Changes to a nanobody directed at a Leptospira DUF1564 family protein

The target is a DUF1564 family protein from Leptospira, possibly a single domain of it: MEEKFVQYLIRKKVLRRIDLRVSSDLSLLWDFAVRKTGDPKFLYSHLLQSYRIRKVGGRLSQWEFRKFARNDSRKRICVDFRDYWESACLAYGHGTSVSGFMNALLELEKDRLSRPSALFGLDRVA

The starting nanobody, numbered sequentially rather than by an antibody scheme, was: QVQLVETGGGLVQPGGSLRLSCTASGFSLSLFYVTWYRQAPGKQRELVAVINSDGDRTNYTDSVRGRFTISRDNTKNMVYLQMNSLKPEDTAVYYCNVEVNDSWGQGTQVTVSS

Predicted starting complex, target first:
């Protein structure tokens, strides 16, 4: 996407640029999932959709949300403006930061996001 | 760096058993599916078994189903392949893999011969 058009969409509150903290142990999964979905904003939207569809709010009530150290990854990404606002509201409701909330969702989705391509045909060999 | 190490291979007679181990350095396996592959001389690498991150879902290629069992111990950062009722056709170098990184270990040789 051309950078001038991205800046226009940010000004129009269609996109928002954020710094998302990702725990070091989850960073490989984040990067892999971005490659599979094609763009960080699609992964972000998918994680929020998984929250709604799988109704994980109850599991999150007992969740120990991550705190972030200096060596944890920082992902500078553009996301849908409404998705950011939804995530901020949900994170507040769960008593955590946006990064803490999104890391929890990423961890809960780990199997769906990390499923090997080879499972779509056990006879498929590279 | 991210590295996978396979151990436990060896020479065994038909009908015998071996247990292969896979360990990772530089990252935790507990977040990922882990797969076992094998490659016989002159053949393409083929999928053998797969286990999800928590170990409660597994699958196998048809030729090993019922004879091989994949399992994991996330507290030890290890994945295992228990191979029973071994056949000469199982002779291959066995590899574990995590697709999130294009990373292959050296593998461990399994030879089934009388």
């Amino acid at each position: 996407m051309e950078e001038k058009f991205v800046q226009y969409l940010i000004r129009k509150k269609v996109l928002r640029r954020i710094d998302l903290r990702v725990s070091s142990d989850l960073s490989l999964l984040w990067d892999f999932a971005v490659r599979k979905t094609g763009d960080p904003k699609f992964l972000y939207s998918h994680l929020l959709q998984s929250y709604r569809i799988r109704k994980v709010g109850g599991r999150l009530s007992q969740w120990e949300f991550r705190k972030f150290a200096r060596n944890d990854s920082r992902k500078r990404i553009c996301v849908d403006f409404r998705d950011y606002w939804e995530s901020a509201c949900l994170a507040y409701g769960h008593g955590t930061s946006v990064s803490g909330f999104m890391n929890a969702l990423l961890e809960l989705e780990k199997d769906r996001l990390s499923r090997p391509s080879a499972l779509f045909g056990l006879d498929r060999v590279a | 760096q991210v590295q996978l190490v396979e151990t436990g291979g060896g020479l065994v007679q038909p009908g015998g058993s071996l247990r292969l181990s896979c360990t990772a350095s530089g990252f935790s396996l507990s977040l990922f599916y882990v797969t076992w592959y094998r490659q016989a001389p002159g053949k393409q690498r083929e999928l053998v078994a797969v286990i999800n991150s928590d170990g409660d879902r597994t699958n196998y290629t048809d030729s090993v189903r019922g004879r091989f069992t994949i399992s994991r111990d996330n507290t030890k950062n290890m994945v295992y392949l228990q191979m029973n009722s071994l056949k000469p056709e199982d002779t291959a170098v066995y590899y574990c893999n995590v697709e999130v990184n294009d990373s292959w270990g050296q593998g461990t040789q399994v030879t089934v011969s009388s």

All structures and binding outcomes described here were predicted computationally, and none was measured.

Modeling suggested that, with serine in place of Tyr33 and glycine in place of Ser53, the binder lost affinity for the target. Tyr33, in CDR1, had rested against target Asp111, Arg115 and Pro116, while Ser53, in CDR2, had touched target Lys110 and hydrogen-bonded to Asp111. The variant could not be placed reliably, so either truncation might have been responsible. The starting sequence remained the parent.

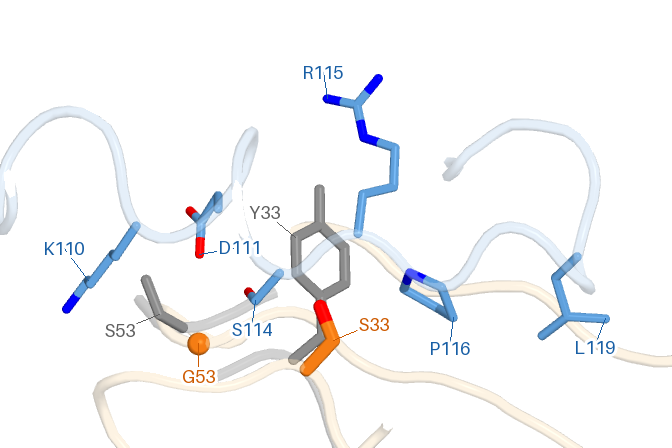
Serine in place of Tyr33 and glycine in place of Ser53 near target Lys110, Asp111, Arg115 and Pro116, with old side chains gray, new ones orange and target residues blue. Here and below, any dashes link polar atoms that lie close in one sampled model; a bond that most other predictions lack is treated as absent in the text.

The next design put leucine in place of Tyr33 and alanine in place of Val100, and the predicted outcome was a decline in binding. Again no dependable complex emerged, and both changes were dropped. Leucine lacks tyrosine's flat ring, and alanine offers less surface to target Phe32, which Val100 had contacted from CDR3, but the two effects could not be separated.

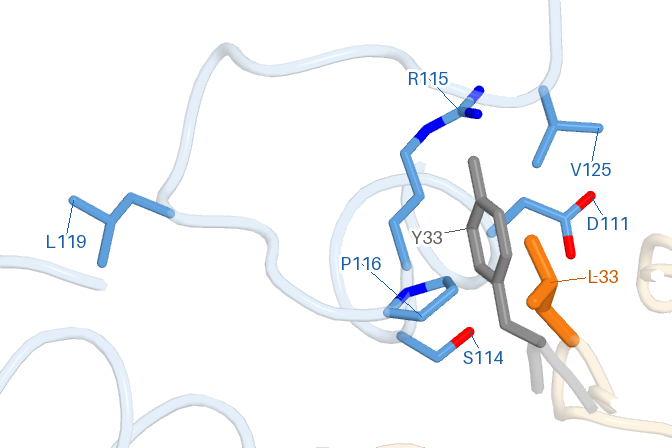
Leucine in place of Tyr33, with target Asp111, Arg115 and Pro116.

With isoleucine in place of Val50 and tyrosine in place of Asn59, the modeled association seemed to improve. Both positions lie in CDR2. Ile50 kept valine's contact with target Leu119, and Tyr59 reached that same leucine, whereas asparagine had had no consistent partner. Covering a hydrophobic side chain with a ring is a plausible source of the gain, although neither change was tested alone here. Both entered the parent sequence.

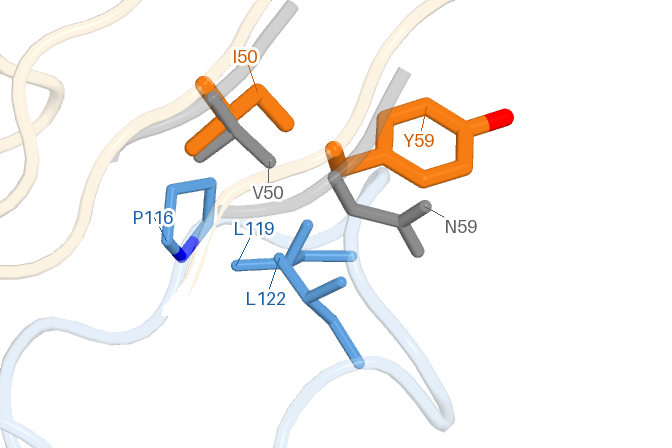
Isoleucine in place of Val50 and tyrosine in place of Asn59, with target Pro116, Leu119 and Leu122.

The variant with glycine in place of Ser53, this time alone, was predicted to bind worse and was set aside. Serine had leaned on target Lys110 and hydrogen-bonded to Asp111 through both backbone and side chain; glycine only grazed Asp111. Since even the backbone bond disappeared, the side chain probably helped hold the loop against the carboxylate.

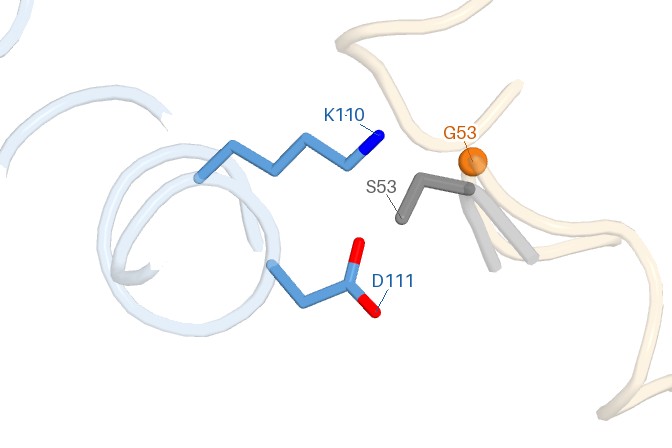
Glycine in place of Ser53, with target Lys110 and Asp111.

Modeling suggested that threonine in place of Ile50 gave the binder greater affinity, and it was carried forward. Threonine sat against target Leu119 as isoleucine had. Nearby, binder framework residue Leu47 picked up that leucine while binder Tyr33 let go of it. These contacts do not really explain the gain, but a large hydrophobic residue was apparently unnecessary here.

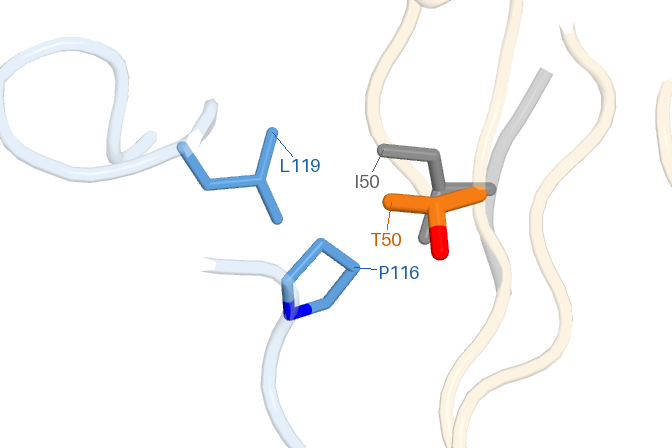
Threonine in place of Ile50, with target Pro116 and Leu119.

Threonine was then put in place of Val100, and the computed outcome was an improvement. Valine had simply packed against target Phe32. Threonine, similar in shape but bearing a hydroxyl, hydrogen-bonded to that residue's backbone and lay against target Arg35 and Lys36, a polar setting that probably suited it better. Binder Val98 now met target Phe32, binder Glu99 reached Lys36, and the binder's own Phe32 gained target Leu28. Thr100 joined the parent sequence.

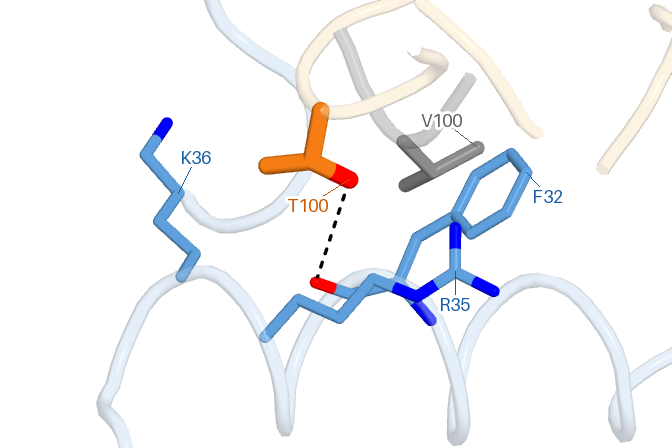
Threonine in place of Val100, with target Phe32, Arg35 and Lys36 and the earlier binder superimposed on the new pose.

With proline in place of Glu99, the predicted association deteriorated sharply. This CDR3 glutamate had stretched across target Lys36, Ser114, Pro116 and Ser117, hydrogen-bonding to the backbone and side chain of Ser117. Proline, short and nonpolar, kept only Pro116. Neighboring binder Thr100 also lost its hydrogen bond and its hold on target Arg35 and Lys36, suggesting a wider disturbance of the loop. Glu99 stayed.

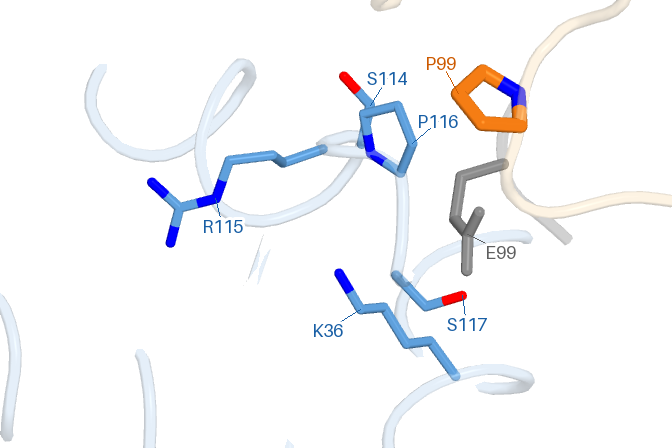
Proline in place of Glu99, with target Lys36, Ser114, Pro116 and Ser117.

For the variant with threonine in place of Ser53 and proline in place of Thr100, the modeled interface bound far worse, and it was not kept. Thr53 preserved the hydrogen bonds to target Asp111. Pro100, however, lay against target Leu28 and Phe32, away from Arg35 and Lys36 and without threonine's hydrogen bond. Binder Phe32 and Val98 both lost target Phe32. Displacement of CDR3 seems the likelier cause, though the changes came together.

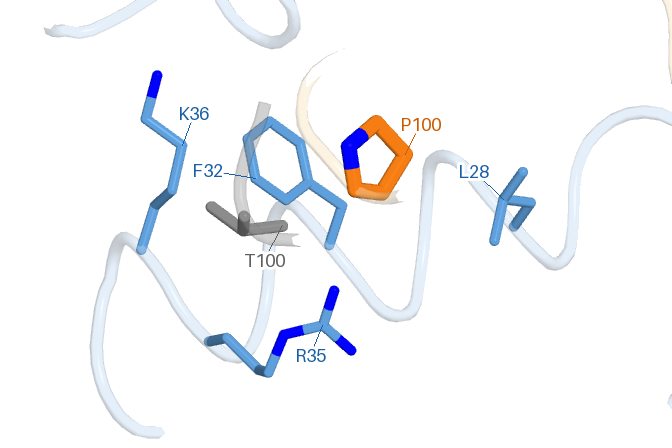
Proline in place of Thr100, with target Leu28, Phe32, Arg35 and Lys36.

Modeling suggested a large loss of affinity with valine in place of Thr50 and asparagine in place of Tyr59. In the parent, Thr50 touched target Pro116 and Leu119, and Tyr59 also covered Leu119. Restoring the starting residues left no trustworthy pose, which supported the value of the pair without apportioning it. Thr50 and Tyr59 were retained.

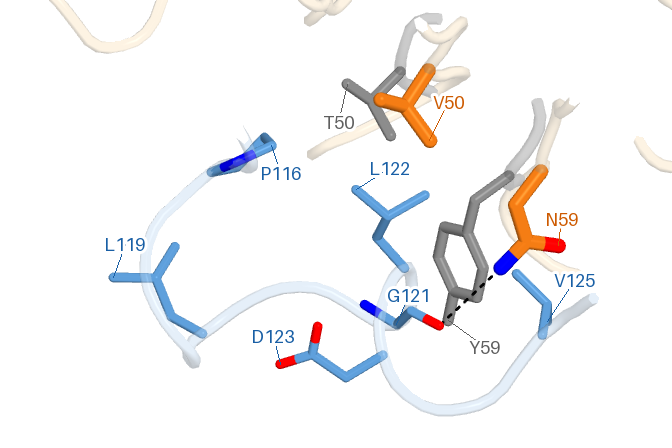
Valine in place of Thr50 and asparagine in place of Tyr59, with target Pro116, Leu119 and Leu122.

Another design put tyrosine in place of the binder's Phe32, and the predicted outcome was a steep decline. This CDR1 ring had nestled among target Leu28, Leu29, Phe32 and Ser114. Tyrosine hydrogen-bonded to the backbone of target Asp25, but of the old partners kept only Leu29, and binder Val98 and Glu99 lost contacts too. The hydroxyl probably drew the ring out of a largely hydrophobic site, so phenylalanine stayed.

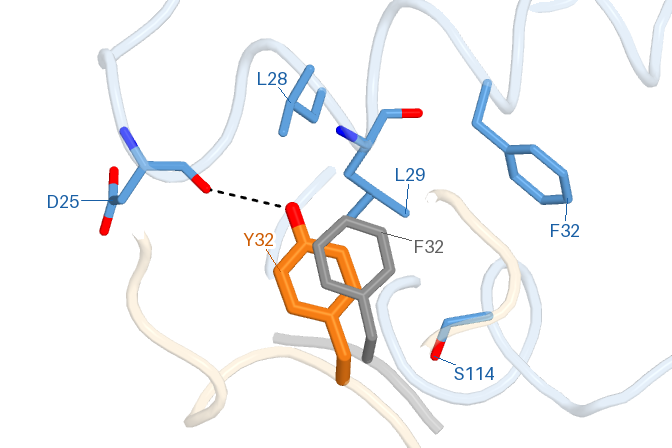
Tyrosine in place of binder Phe32, with target Asp25, Leu28, Leu29, Phe32 and Ser114.

With tryptophan in place of Leu31, also in CDR1, the computed association seemed to improve. Leucine had touched only target Leu26. Tryptophan kept that contact, spread over target Asp25, Glu107 and Lys110, and hydrogen-bonded to the backbone and side chain of Asp25. An indole offers both a broad face and an NH donor, which likely suited this mixed hydrophobic and charged patch. Trp31 became part of the parent sequence.

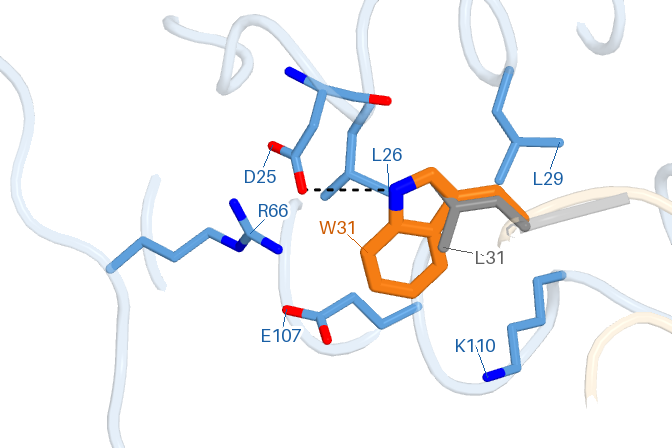
Tryptophan in place of Leu31, with target Asp25, Leu26, Glu107 and Lys110.

The variant with tyrosine in place of Glu99 was predicted to bind worse and was discarded. The ring covered much the same ground, from target Lys36 to Ser114, Arg115, Pro116 and Ser117, but made none of glutamate's hydrogen bonds to Ser117. Packing alone apparently could not replace a carboxylate in this polar, positively charged neighborhood.

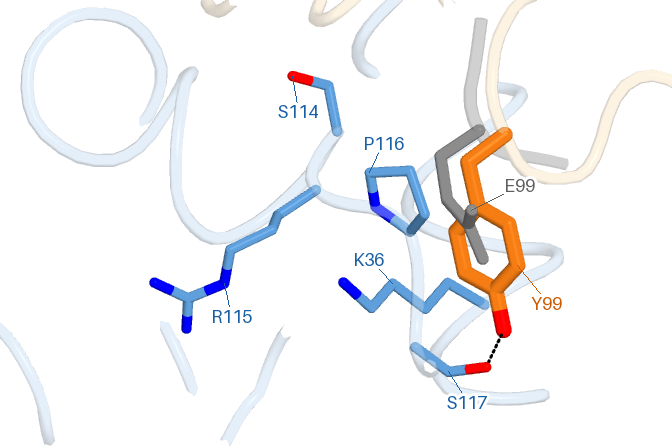
Tyrosine in place of Glu99, with target Lys36, Arg115, Pro116 and Ser117.

Modeling suggested that, with methionine in place of Thr35 and proline in place of Thr100, the binder roughly retained its affinity. Met35, in CDR1, packed against target Pro116, which threonine had only brushed, while binder Thr50 lost that contact. Pro100 met target Phe32 and Arg35 but gave up the hydrogen bond and Lys36. Gains and losses may have canceled, and the parent sequence was unchanged.

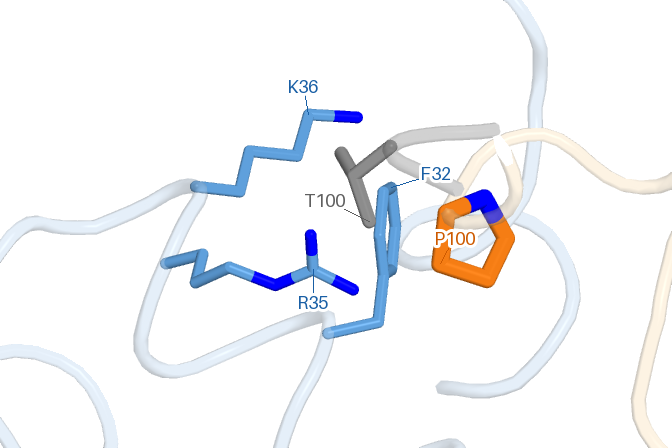
Proline in place of Thr100, with target Phe32, Arg35 and Lys36.

Threonine in place of Ser53 and proline in place of Thr100 were then combined again, now alongside Trp31, and the predicted outcome was an improvement. Thr53 kept the hydrogen bonds to target Asp111 and added packing against it. This time Pro100 lay against target Phe32, Arg35 and Lys36, with a backbone hydrogen bond to Arg35. Binder Glu99 formed a salt bridge with Lys36, and Trp31 reached target Leu29. Trp31 was the only sequence difference from the earlier attempt, so it may have steadied a pose that accommodated the pair. Both changes were carried forward.

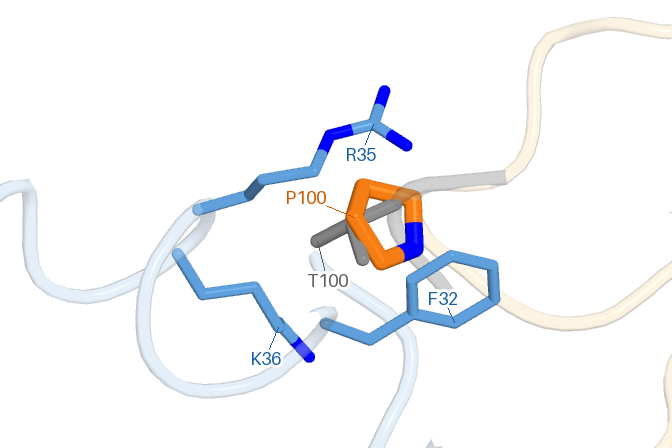
Proline in place of Thr100 in the Trp31 binder, with target Phe32, Arg35 and Lys36.

With aspartate in place of Tyr33, the modeled association deteriorated severely. Tyrosine had lain along target Asp111, Ser114, Arg115 and Pro116, its backbone hydrogen-bonded to Ser114. The variant had no convincing pose and was dropped. Losing the ring probably mattered, and a negative charge near target Asp111 may have added to the cost.

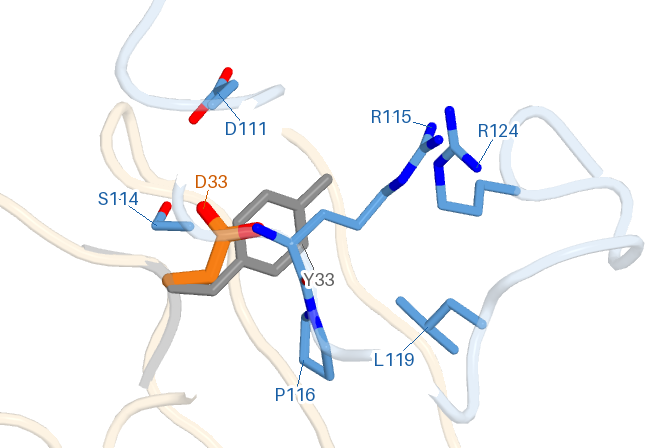
Aspartate in place of Tyr33, with target Asp111, Ser114, Arg115 and Pro116 and the variant superimposed on the parent's pose.

For the variant with proline in place of Glu99, now next to Pro100, the interface was predicted to bind worse. Pro99 touched target Phe32 and Pro116 but could supply neither the Lys36 salt bridge nor the Ser117 hydrogen bonds. Binder Pro100 also left target Arg35 for Leu28, again suggesting that the glutamate positioned CDR3. Glu99 was kept.

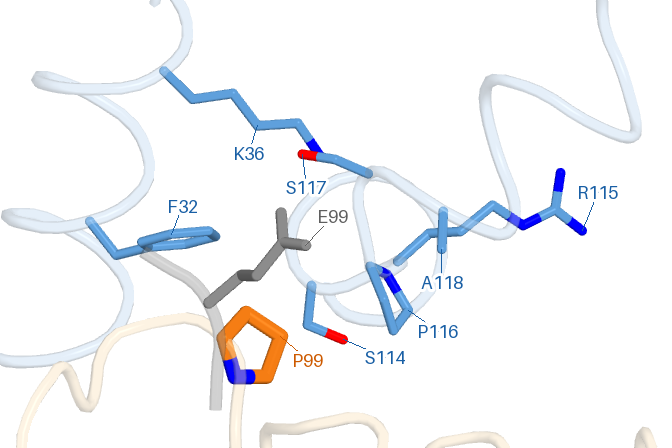
Proline in place of Glu99, with target Phe32, Lys36, Pro116 and Ser117.

Modeling suggested that the binder lost much of its affinity with threonine in place of Tyr33. Threonine kept the backbone hydrogen bond to target Ser114, added another from its side chain, and still touched Arg115 and Pro116. It no longer reached target Asp111, however, and binder Trp31 lost target Leu29. The extra bond apparently did not compensate for the broad aromatic surface, and Tyr33 remained.

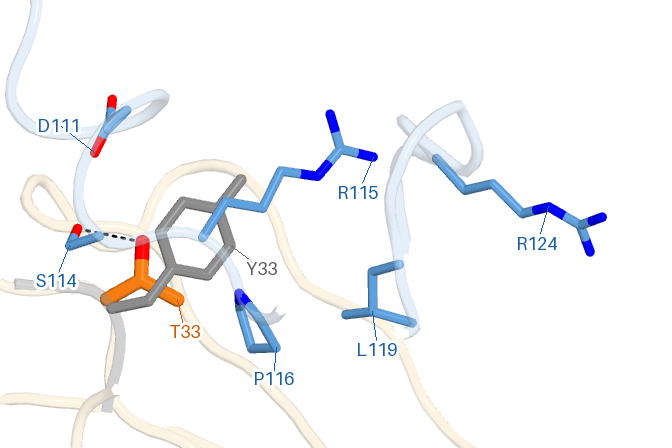
Threonine in place of Tyr33, with target Asp111, Ser114, Arg115 and Pro116.

A further design put isoleucine in place of Pro100 and tryptophan in place of Asp102, and the computed outcome was a large decline. Ile100 settled against target Leu28 and Phe32, abandoning Arg35 and Lys36, and binder Glu99 lost its salt bridge. Asp102 had only skimmed target Arg35, and tryptophan found no stable partner. CDR3 seemed to have slipped again, though neither change could be blamed alone, and neither was kept.

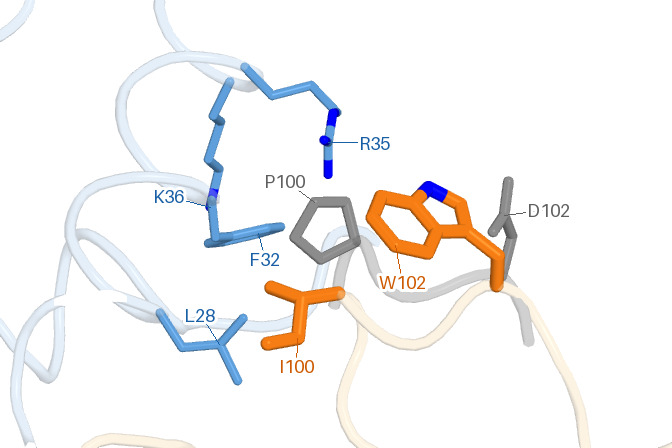
Isoleucine in place of Pro100 and tryptophan in place of Asp102, with target Leu28, Phe32, Arg35 and Lys36.

The best design therefore carried Trp31, Thr50, Thr53, Tyr59 and Pro100. It had a confidently modeled interface and was predicted to bind far better than the starting nanobody. Its sequence was: QVQLVETGGGLVQPGGSLRLSCTASGFSLSWFYVTWYRQAPGKQRELVATINTDGDRTYYTDSVRGRFTISRDNTKNMVYLQMNSLKPEDTAVYYCNVEPNDSWGQGTQVTVSS

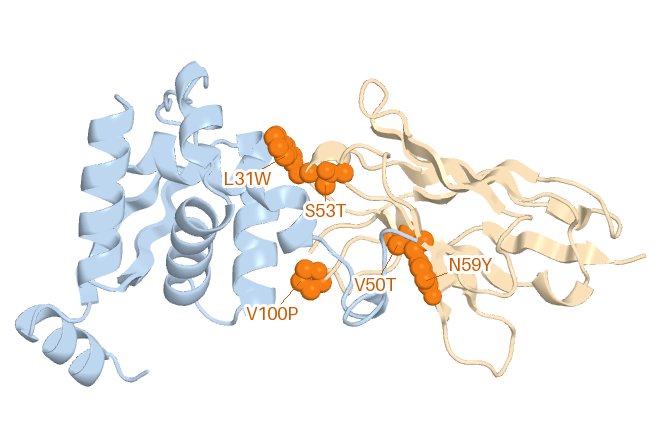
The final complex, with the target pale blue, the binder pale orange and the side chains that differ from the start as orange spheres.

For this target, the predictions favored aromatic residues across CDR1: tryptophan at binder position 31 over target Asp25, Leu26, Glu107 and Lys110; phenylalanine at 32 among target Leu28, Leu29 and Phe32; and tyrosine at 33 along the target surface from Asp111 to Pro116. In CDR2 they favored a small hydroxyl-bearing residue at 53 against target Asp111, and threonine at 50 with tyrosine at 59 around target Leu119. Binder Asn52 and Asp54, never varied, added a hydrogen bond to target Asp111 and a salt bridge to Lys110.

In CDR3 they favored glutamate at 99, linking target Lys36 and Ser117, and a compact residue at 100 that reached target Arg35 and Lys36. Threonine served there, as did proline when accompanied by Trp31 and Thr53. They argued against a hydroxyl on the ring at 32, smaller residues at 33, glycine at 53, loss of the carboxylate at 99, and changes that drew position 100 away from target Arg35 toward Leu28.